Nanobody designs against an Arabidopsis ACB domain

The target was the ACB domain of acyl-CoA-binding domain-containing protein 4 from Arabidopsis thaliana.

Target sequence: YPERFYAAASYVGLDGSDSSAKNVISKFPDDTALLLYALYQQATVGPCNTPKPSAWRPVEQSKWKSWQGLGTMPSIEAMRLFVKILEEDDPGWYS

Starting nanobody, numbered sequentially along the chain: EVQLVESGGGLVQPGGSLTLSCAASGFTFSSRTMAWYRQAPGKKRELVAGIYDDGSTYYMDSVKGRFTISRDNAKNSVYLQMNSLRAEDTAVYYCAAIFEINRRPLYWGQGTLVTVSS

A model of the two together, with the target as the first chain:
Amino acid sequence: YPERFYAAASYVGLDGSDSSAKNVISKFPDDTALLLYALYQQATVGPCNTPKPSAWRPVEQSKWKSWQGLGTMPSIEAMRLFVKILEEDDPGWYS
Amino acid sequence: EVQLVESGGGLVQPGGSLTLSCAASGFTFSSRTMAWYRQAPGKKRELVAGIYDDGSTYYMDSVKGRFTISRDNAKNSVYLQMNSLRAEDTAVYYCAAIFEINRRPLYWGQGTLVTVSS
Repeated sequence: YPERFYAAASYVGLDGSDSSAKNVISKFPDDTALLLYALYQQATVGPCNTPKPSAWRPVEQSKWKSWQGLGTMPSIEAMRLFVKILEEDDPGWYS
Repeated sequence: EVQLVESGGGLVQPGGSLTLSCAASGFTFSSRTMAWYRQAPGKKRELVAGIYDDGSTYYMDSVKGRFTISRDNAKNSVYLQMNSLRAEDTAVYYCAAIFEINRRPLYWGQGTLVTVSS
């Protein structure tokens, strides 16, 4: 710990590492992928600190809204939830 | 450590009333959407009612007009007032903290049993 979070983020492919499994994030439903993205941003950056994207960019708006929706959640809580959500939806992820 | 602790379950006669309580700790309660779910024997867990951080509410159709969800941010608590209870309301009731964007449950309580029987 936080090593478990970083391993989970690498597995999903959100940390940009070349050690990630094949495009794992694409296996999840869109709303789960948005939650994992938002938790990753909250864990690594903190509360949403960027302006709302243009309405002409609906994917970026969805990502932003998901991140904004976590409010002031502490980074440690975001890390724990990230791993919890991954374990619920892909329980063999670390093996 | 996040905890959701339900209380107020019990045995009640048809037409009776109960108030369920859920005490929350370990997260920022006032900014979190809260909900009650229930699971009857042999059935899937189903949403009963939810309450947003601004106090606006939503209910499943079968409980509208009989159940009222409320919150007290000073006490980190959410409540379910259940009136005009029927046998089909018999279930384990669970408090949940949810991610409002997709209503994904983030945290669950252990549940409190409500039995509506003569």

All structures and binding effects were computed, not measured.

The first design put leucine in place of Arg104 and tryptophan in place of Tyr107, both in the binder's CDR3. Its predicted binding fell far short of the starting nanobody, which remained the running best. Arg104 had formed salt bridges with target Glu88 and Asp89 and lain against Leu35 and Ile85, while Tyr107 had hydrogen-bonded to target Glu77. The variant could not be placed reliably, perhaps because it had given up these partners for the acidic residues.

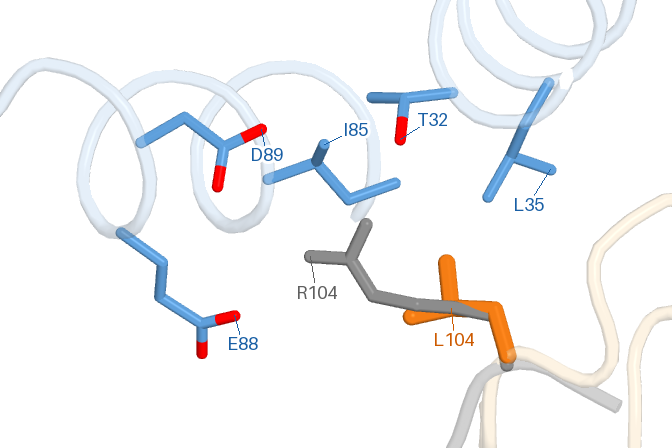
Leucine in place of Arg104 near target Ile85, Glu88 and Asp89, with the old side chain gray, the new one orange and target residues blue. Dashes in these pictures mark polar contacts in a single prediction; only those that persist from model to model count as bonds in the text.

With tryptophan in place of Phe99 and arginine in place of Tyr107, the next design was expected to lose much of its affinity. Phe99, in CDR3, had rested against target Leu35, Ser66, Gly69 and Leu70. The larger indole may have crowded that surface, but no dependable pose emerged, and the arginine could also have been responsible.

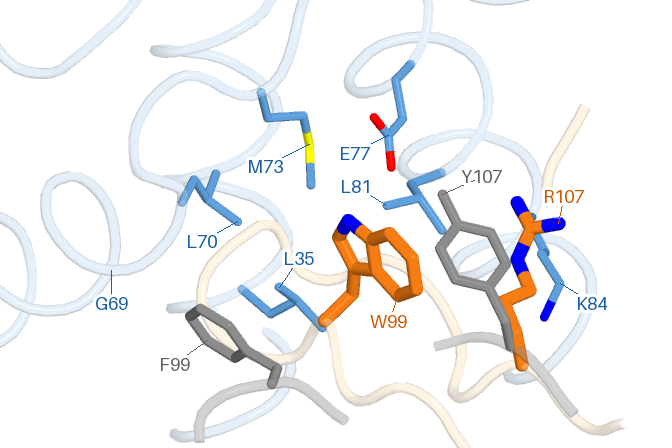
Tryptophan in place of Phe99 and arginine in place of Tyr107, overlaid on the earlier pose near target Leu35, Leu70 and Glu77.

For serine in place of Thr33 in CDR1 and glycine in place of Glu100 in CDR3, calculations indicated that complex formation was disfavored. Thr33 had made no lasting contact and Glu100 had only grazed target Gly69, so the contacts did not explain the loss. The variant's placement was uncertain, and glycine may have made the loop too flexible.

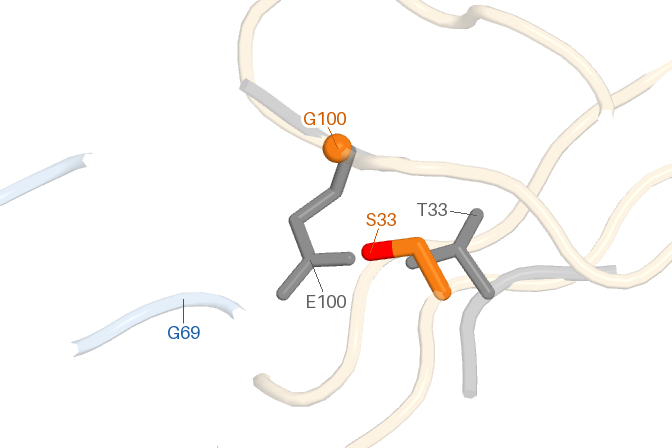
Glycine in place of Glu100 and serine in place of Thr33, with target Gly69.

Another design combined serines in place of Phe27 and Thr28 in CDR1 with phenylalanine in place of Leu106 and aspartate in place of Tyr107 in CDR3. Its predicted affinity rose above the running best, and all four replacements were carried forward. Ser27 hardly reached the target, but Ser28 hydrogen-bonded to the backbone and side chain of target Thr72. Phe106 kept the leucine's contact with target Leu81, though not its backbone hydrogen bond to target Lys84. Asp107 formed a salt bridge with target Arg80 while sitting near the like charge of Glu77.

The pose also shifted. Binder Phe99 left target Ser66 and Gly69 and gained Leu39, Leu81 and Ile85, while binder Arg104 came off target Leu35. A more hydrophobic setting for Phe99 plausibly helped, although no single replacement could be credited.

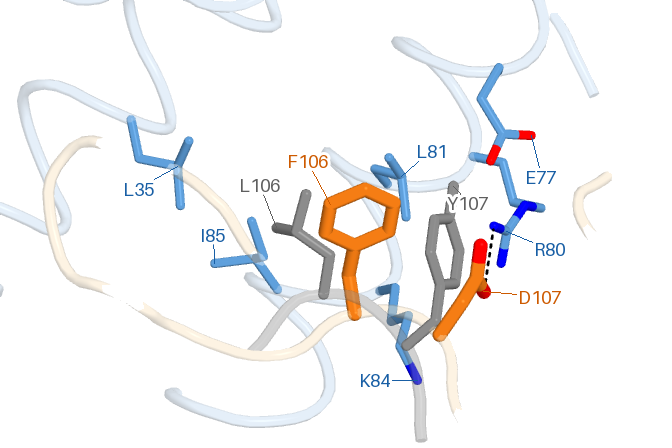
Phenylalanine in place of Leu106 and aspartate in place of Tyr107, near target Glu77, Arg80, Leu81 and Lys84.

Threonine in place of Ser27 and glycine in place of Ser28 were assessed next. The predicted verdict was neutral, and the running best stood. Thr27 only brushed target Pro74 and Glu77. Gly28 lost the hydrogen bonds to target Thr72, which suggested that they had contributed little in this design.

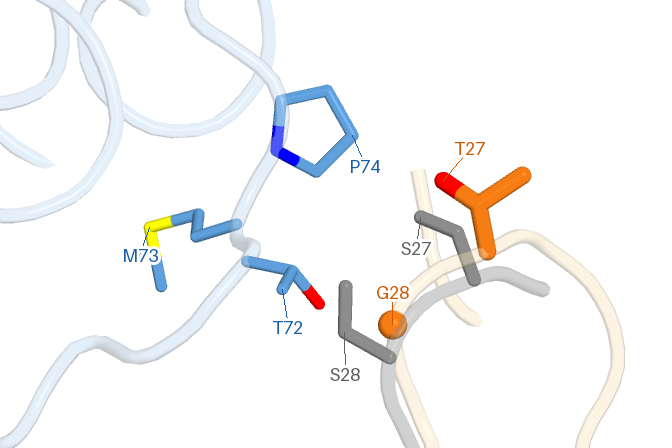
Glycine in place of Ser28 and threonine in place of Ser27, near target Thr72, Met73 and Pro74.

Following the introduction of glycine in place of Ser27, tyrosine in place of Arg32, leucine in place of Phe99 and isoleucine in place of Glu100, the modelled complex was far less stable, with no reliable pose. Of the replaced residues, only Phe99 had been well engaged, against target Leu35, Leu39, Leu70, Leu81 and Ile85. Leucine may have been too small for that hydrophobic patch, though its effect was not isolated.

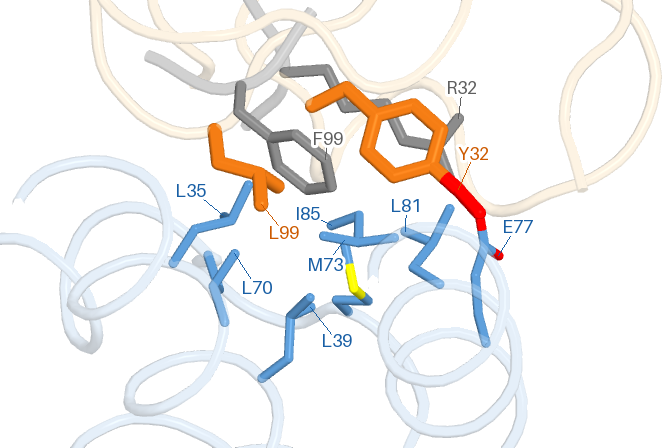
Leucine in place of Phe99 and tyrosine in place of Arg32, near target Leu35, Leu39, Leu70, Glu77 and Leu81.

The design with threonine in place of Ser28 and tyrosine in place of Asp107, both returns to the starting residues, outperformed the running best in predicted binding and succeeded it. Thr28 rested against target Thr72 without the serine's hydrogen bonds. Tyr107 gave up the salt bridge to target Arg80, but hydrogen-bonded to target Glu77 and lay against it and Leu81. Exchanging a repelling charge for a hydrogen-bond donor seemed the likelier source of the gain.

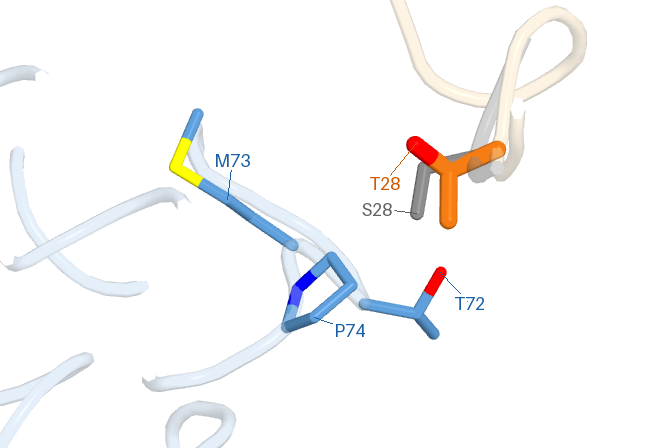
Threonine in place of Ser28, near target Thr72, Met73 and Pro74.

With glutamine in place of Phe106 and alanine in place of Tyr107, the binder was expected to lose a great deal of affinity. Both rings had covered target Leu81, and the tyrosine had also bonded to target Glu77. No trustworthy pose was found, but a polar amide and a methyl group presumably offered poor cover for the leucine.

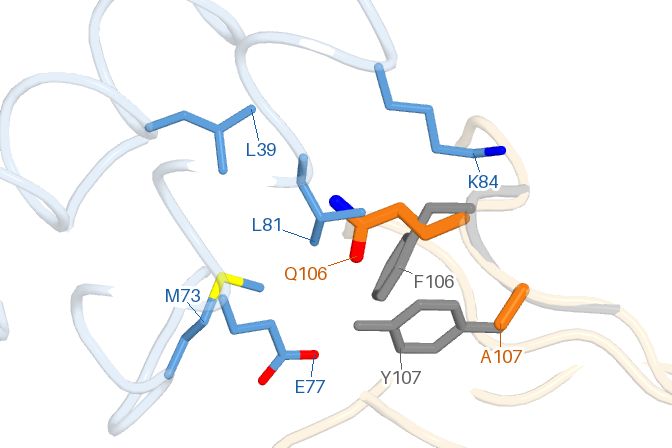
Glutamine in place of Phe106 and alanine in place of Tyr107, overlaid on the earlier pose near target Met73, Glu77 and Leu81.

Calculations indicated that valine in place of Ile101 with phenylalanine in place of Tyr107 strongly disfavored complex formation. Val101, in CDR3, kept the contact with target Leu34 and added Leu35. Phe107, lacking the hydroxyl, lost the hydrogen bond to target Glu77, barely reached that residue and no longer lay against target Leu81. This suggested that the hydroxyl helped seat the ring, although the valine could have shared in the loss.

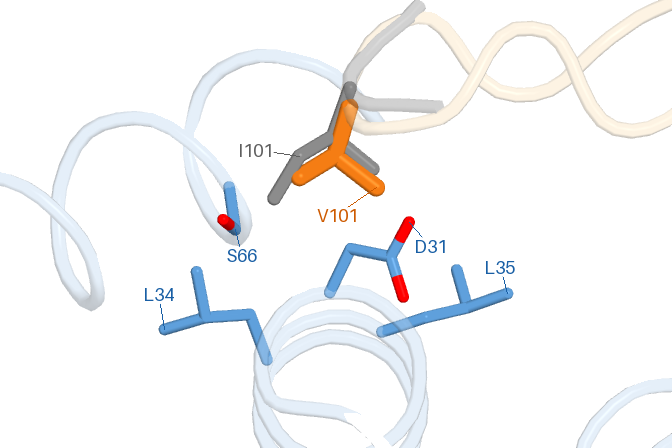
Valine in place of Ile101, near target Asp31, Leu34, Leu35 and Ser66.

With lysine in place of Arg32 and threonine in place of Phe106, predicted affinity sank far below the running best, and the pose was unresolved. In the running best, CDR1 Arg32 formed a salt bridge with target Glu77, and Phe106 covered target Leu81. Lysine kept the charge but perhaps not the geometry, and the small, polar threonine probably could not substitute for the ring.

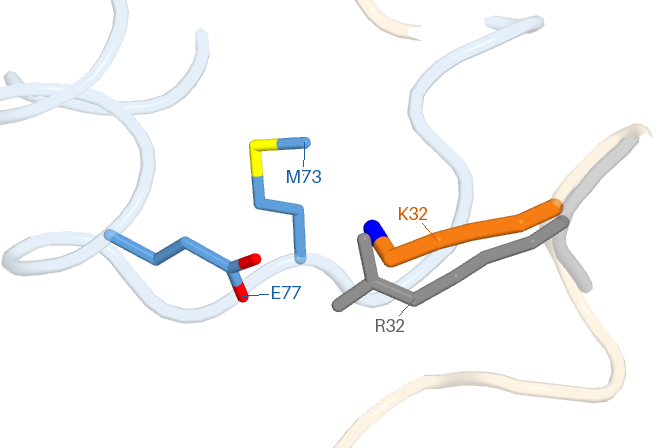
Lysine in place of Arg32, overlaid on the earlier pose near target Met73 and Glu77.

The next design carried asparagine in place of Ser31, glycine in place of Glu100, valine in place of Ile101 and leucine in place of Asn102. The computed verdict was a large loss, without a settled pose. Ser31 and Glu100 had been peripheral, whereas Ile101 had met target Leu34 and Asn102 target Asp31. Leucine may have been a poor neighbor for that carboxylate, but Gly100 and Val101 had each appeared in an earlier losing design too.

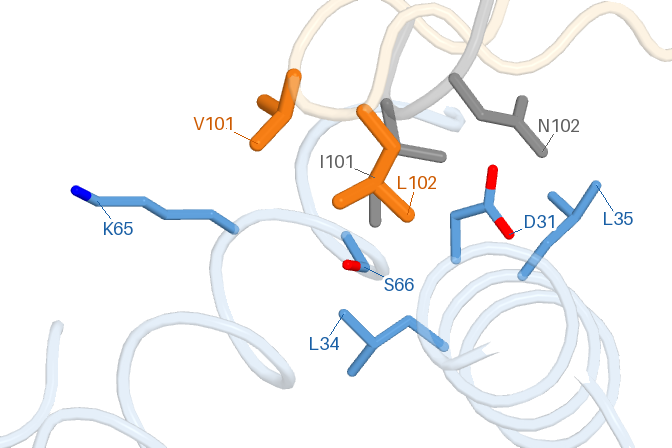
Leucine in place of Asn102 and valine in place of Ile101, near target Asp31, Leu34 and Leu35.

After methionine was put in place of Ile101 and lysine in place of Arg104, the complex was predicted to be much less stable, and its arrangement was unclear. Arg104 had lain on target Ile85 and bridged Glu88 and Asp89, which its broad guanidinium group may do better than lysine's amine. A flexible methionine beside target Leu34 could also have carried a cost.

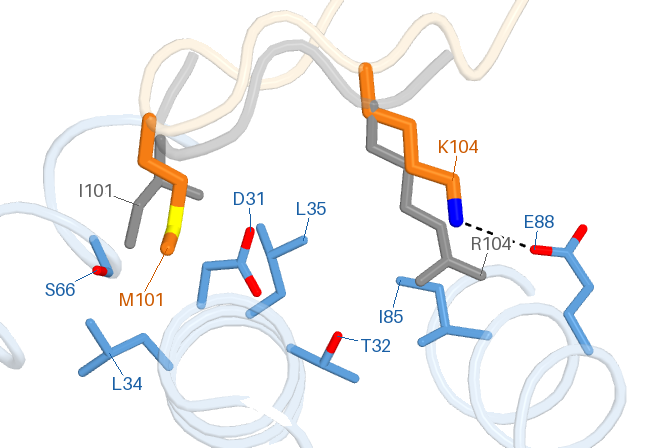
Methionine in place of Ile101 and lysine in place of Arg104, near target Leu34, Leu35, Ile85 and Glu88.

A design with phenylalanine in place of Ser27, isoleucine in place of Thr33, aspartate in place of Glu100 and leucine in place of Phe106 greatly underperformed the running best in predicted binding, and could not be positioned with confidence. Only Phe106 had made substantial contact, with target Leu81. Leucine had reached the same residue in the starting nanobody, so the contacts explained little.

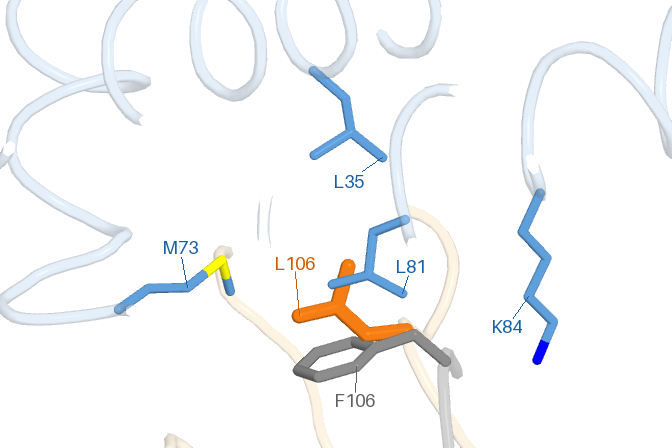
Leucine in place of Phe106, near target Leu35, Met73, Leu81 and Lys84.

With histidine in place of Thr28 and leucine in place of Ile101, the design was expected to gain affinity, and it became the running best. Where Thr28 had simply rested on target Thr72, His28 also hydrogen-bonded to its backbone and side chain and reached target Pro74. Leu101 kept target Leu34 and added Asp31, Leu35 and Ser66, perhaps because branching farther from the backbone fitted this surface better. Binder Ser31 gained a hydrogen bond to target Thr72, as did binder Asn102 to target Asp31. Either replacement, or both, could have produced the gain.

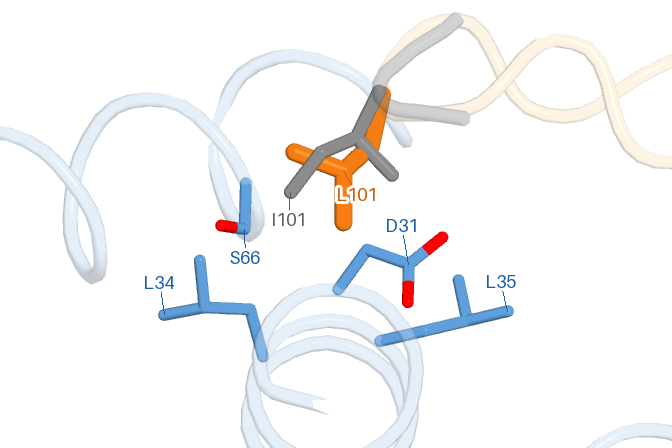
Leucine in place of Ile101, near target Asp31, Leu34, Leu35 and Ser66.

With glutamine in place of His28 and asparagine in place of Tyr107, computed affinity dropped far below the running best. Gln28 kept the histidine's contacts except the bond to the backbone of target Thr72, whereas Asn107 held neither target Glu77 nor Leu81. Binder Ser31 also lost its bond to target Thr72, and binder Phe106 came away from target Met73. The short asparagine seemed the likelier cause.

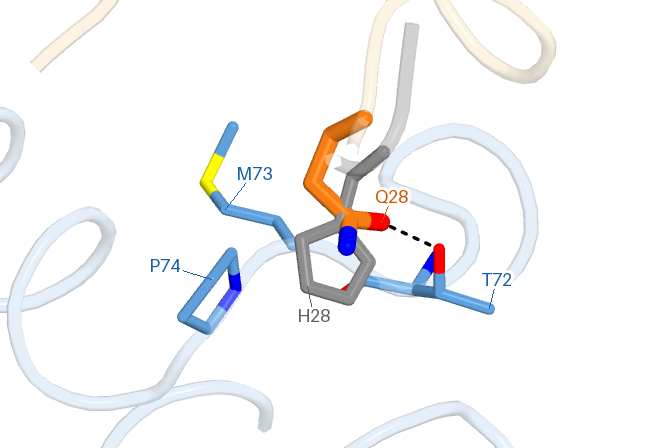
Glutamine in place of His28, near target Thr72, Met73 and Pro74.

Tyrosine in place of His28 and serine in place of Arg104 were evaluated together. The predicted verdict was a heavy loss, with no credible pose. Serine had neither the charge nor the length to pair with target Glu88 and Asp89, which probably mattered, though tyrosine may also have disturbed the contacts with target Thr72 and Pro74.

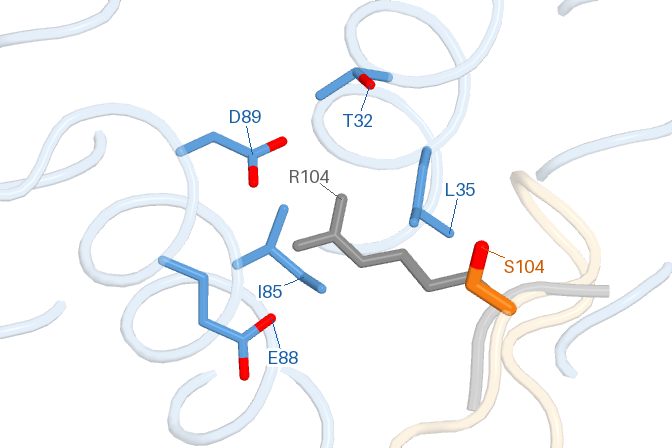
Serine in place of Arg104, overlaid on the earlier pose near target Ile85, Glu88 and Asp89.

The best design overall had serine in place of Phe27, histidine in place of Thr28, leucine in place of Ile101 and phenylalanine in place of Leu106. Its predicted binding was far better than the starting nanobody's, and its interface was modelled with confidence.

Final sequence: EVQLVESGGGLVQPGGSLTLSCAASGSHFSSRTMAWYRQAPGKKRELVAGIYDDGSTYYMDSVKGRFTISRDNAKNSVYLQMNSLRAEDTAVYYCAAIFELNRRPFYWGQGTLVTVSS

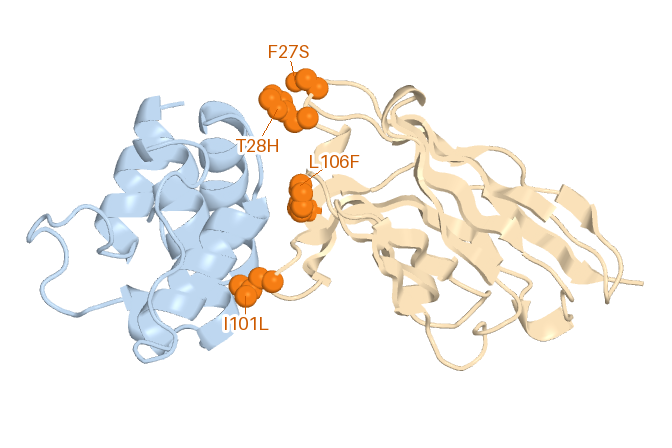
The whole final complex, with the target pale blue, the binder pale orange and side chains that differ from the start as orange spheres.

The predictions favored a hydrophobic center supplied by the binder's CDR3: Phe99 against target Leu35, Leu39, Leu70, Leu81 and Ile85, Phe106 against target Met73 and Leu81, and Leu101 against target Leu34 and Leu35. Around it, they favored partners for the target's acidic residues, with binder Arg104 at Glu88 and Asp89, binder Tyr107 and Arg32 at Glu77, and binder Asn102 at Asp31. In CDR1, the polar His28 and Ser31 hydrogen-bonded to target Thr72, and the binder's framework Glu1 paired with target Arg80.

The predictions disfavored every design that replaced binder Phe99 or Arg104, even conservatively, or put a polar residue at 106. Tyrosine looked best at 107, since aspartate appeared in an improved design but was overtaken when tyrosine returned. Designs that altered Glu100 also lost, despite its slight contact. Because replacements always came in groups, each of these preferences remained an inference.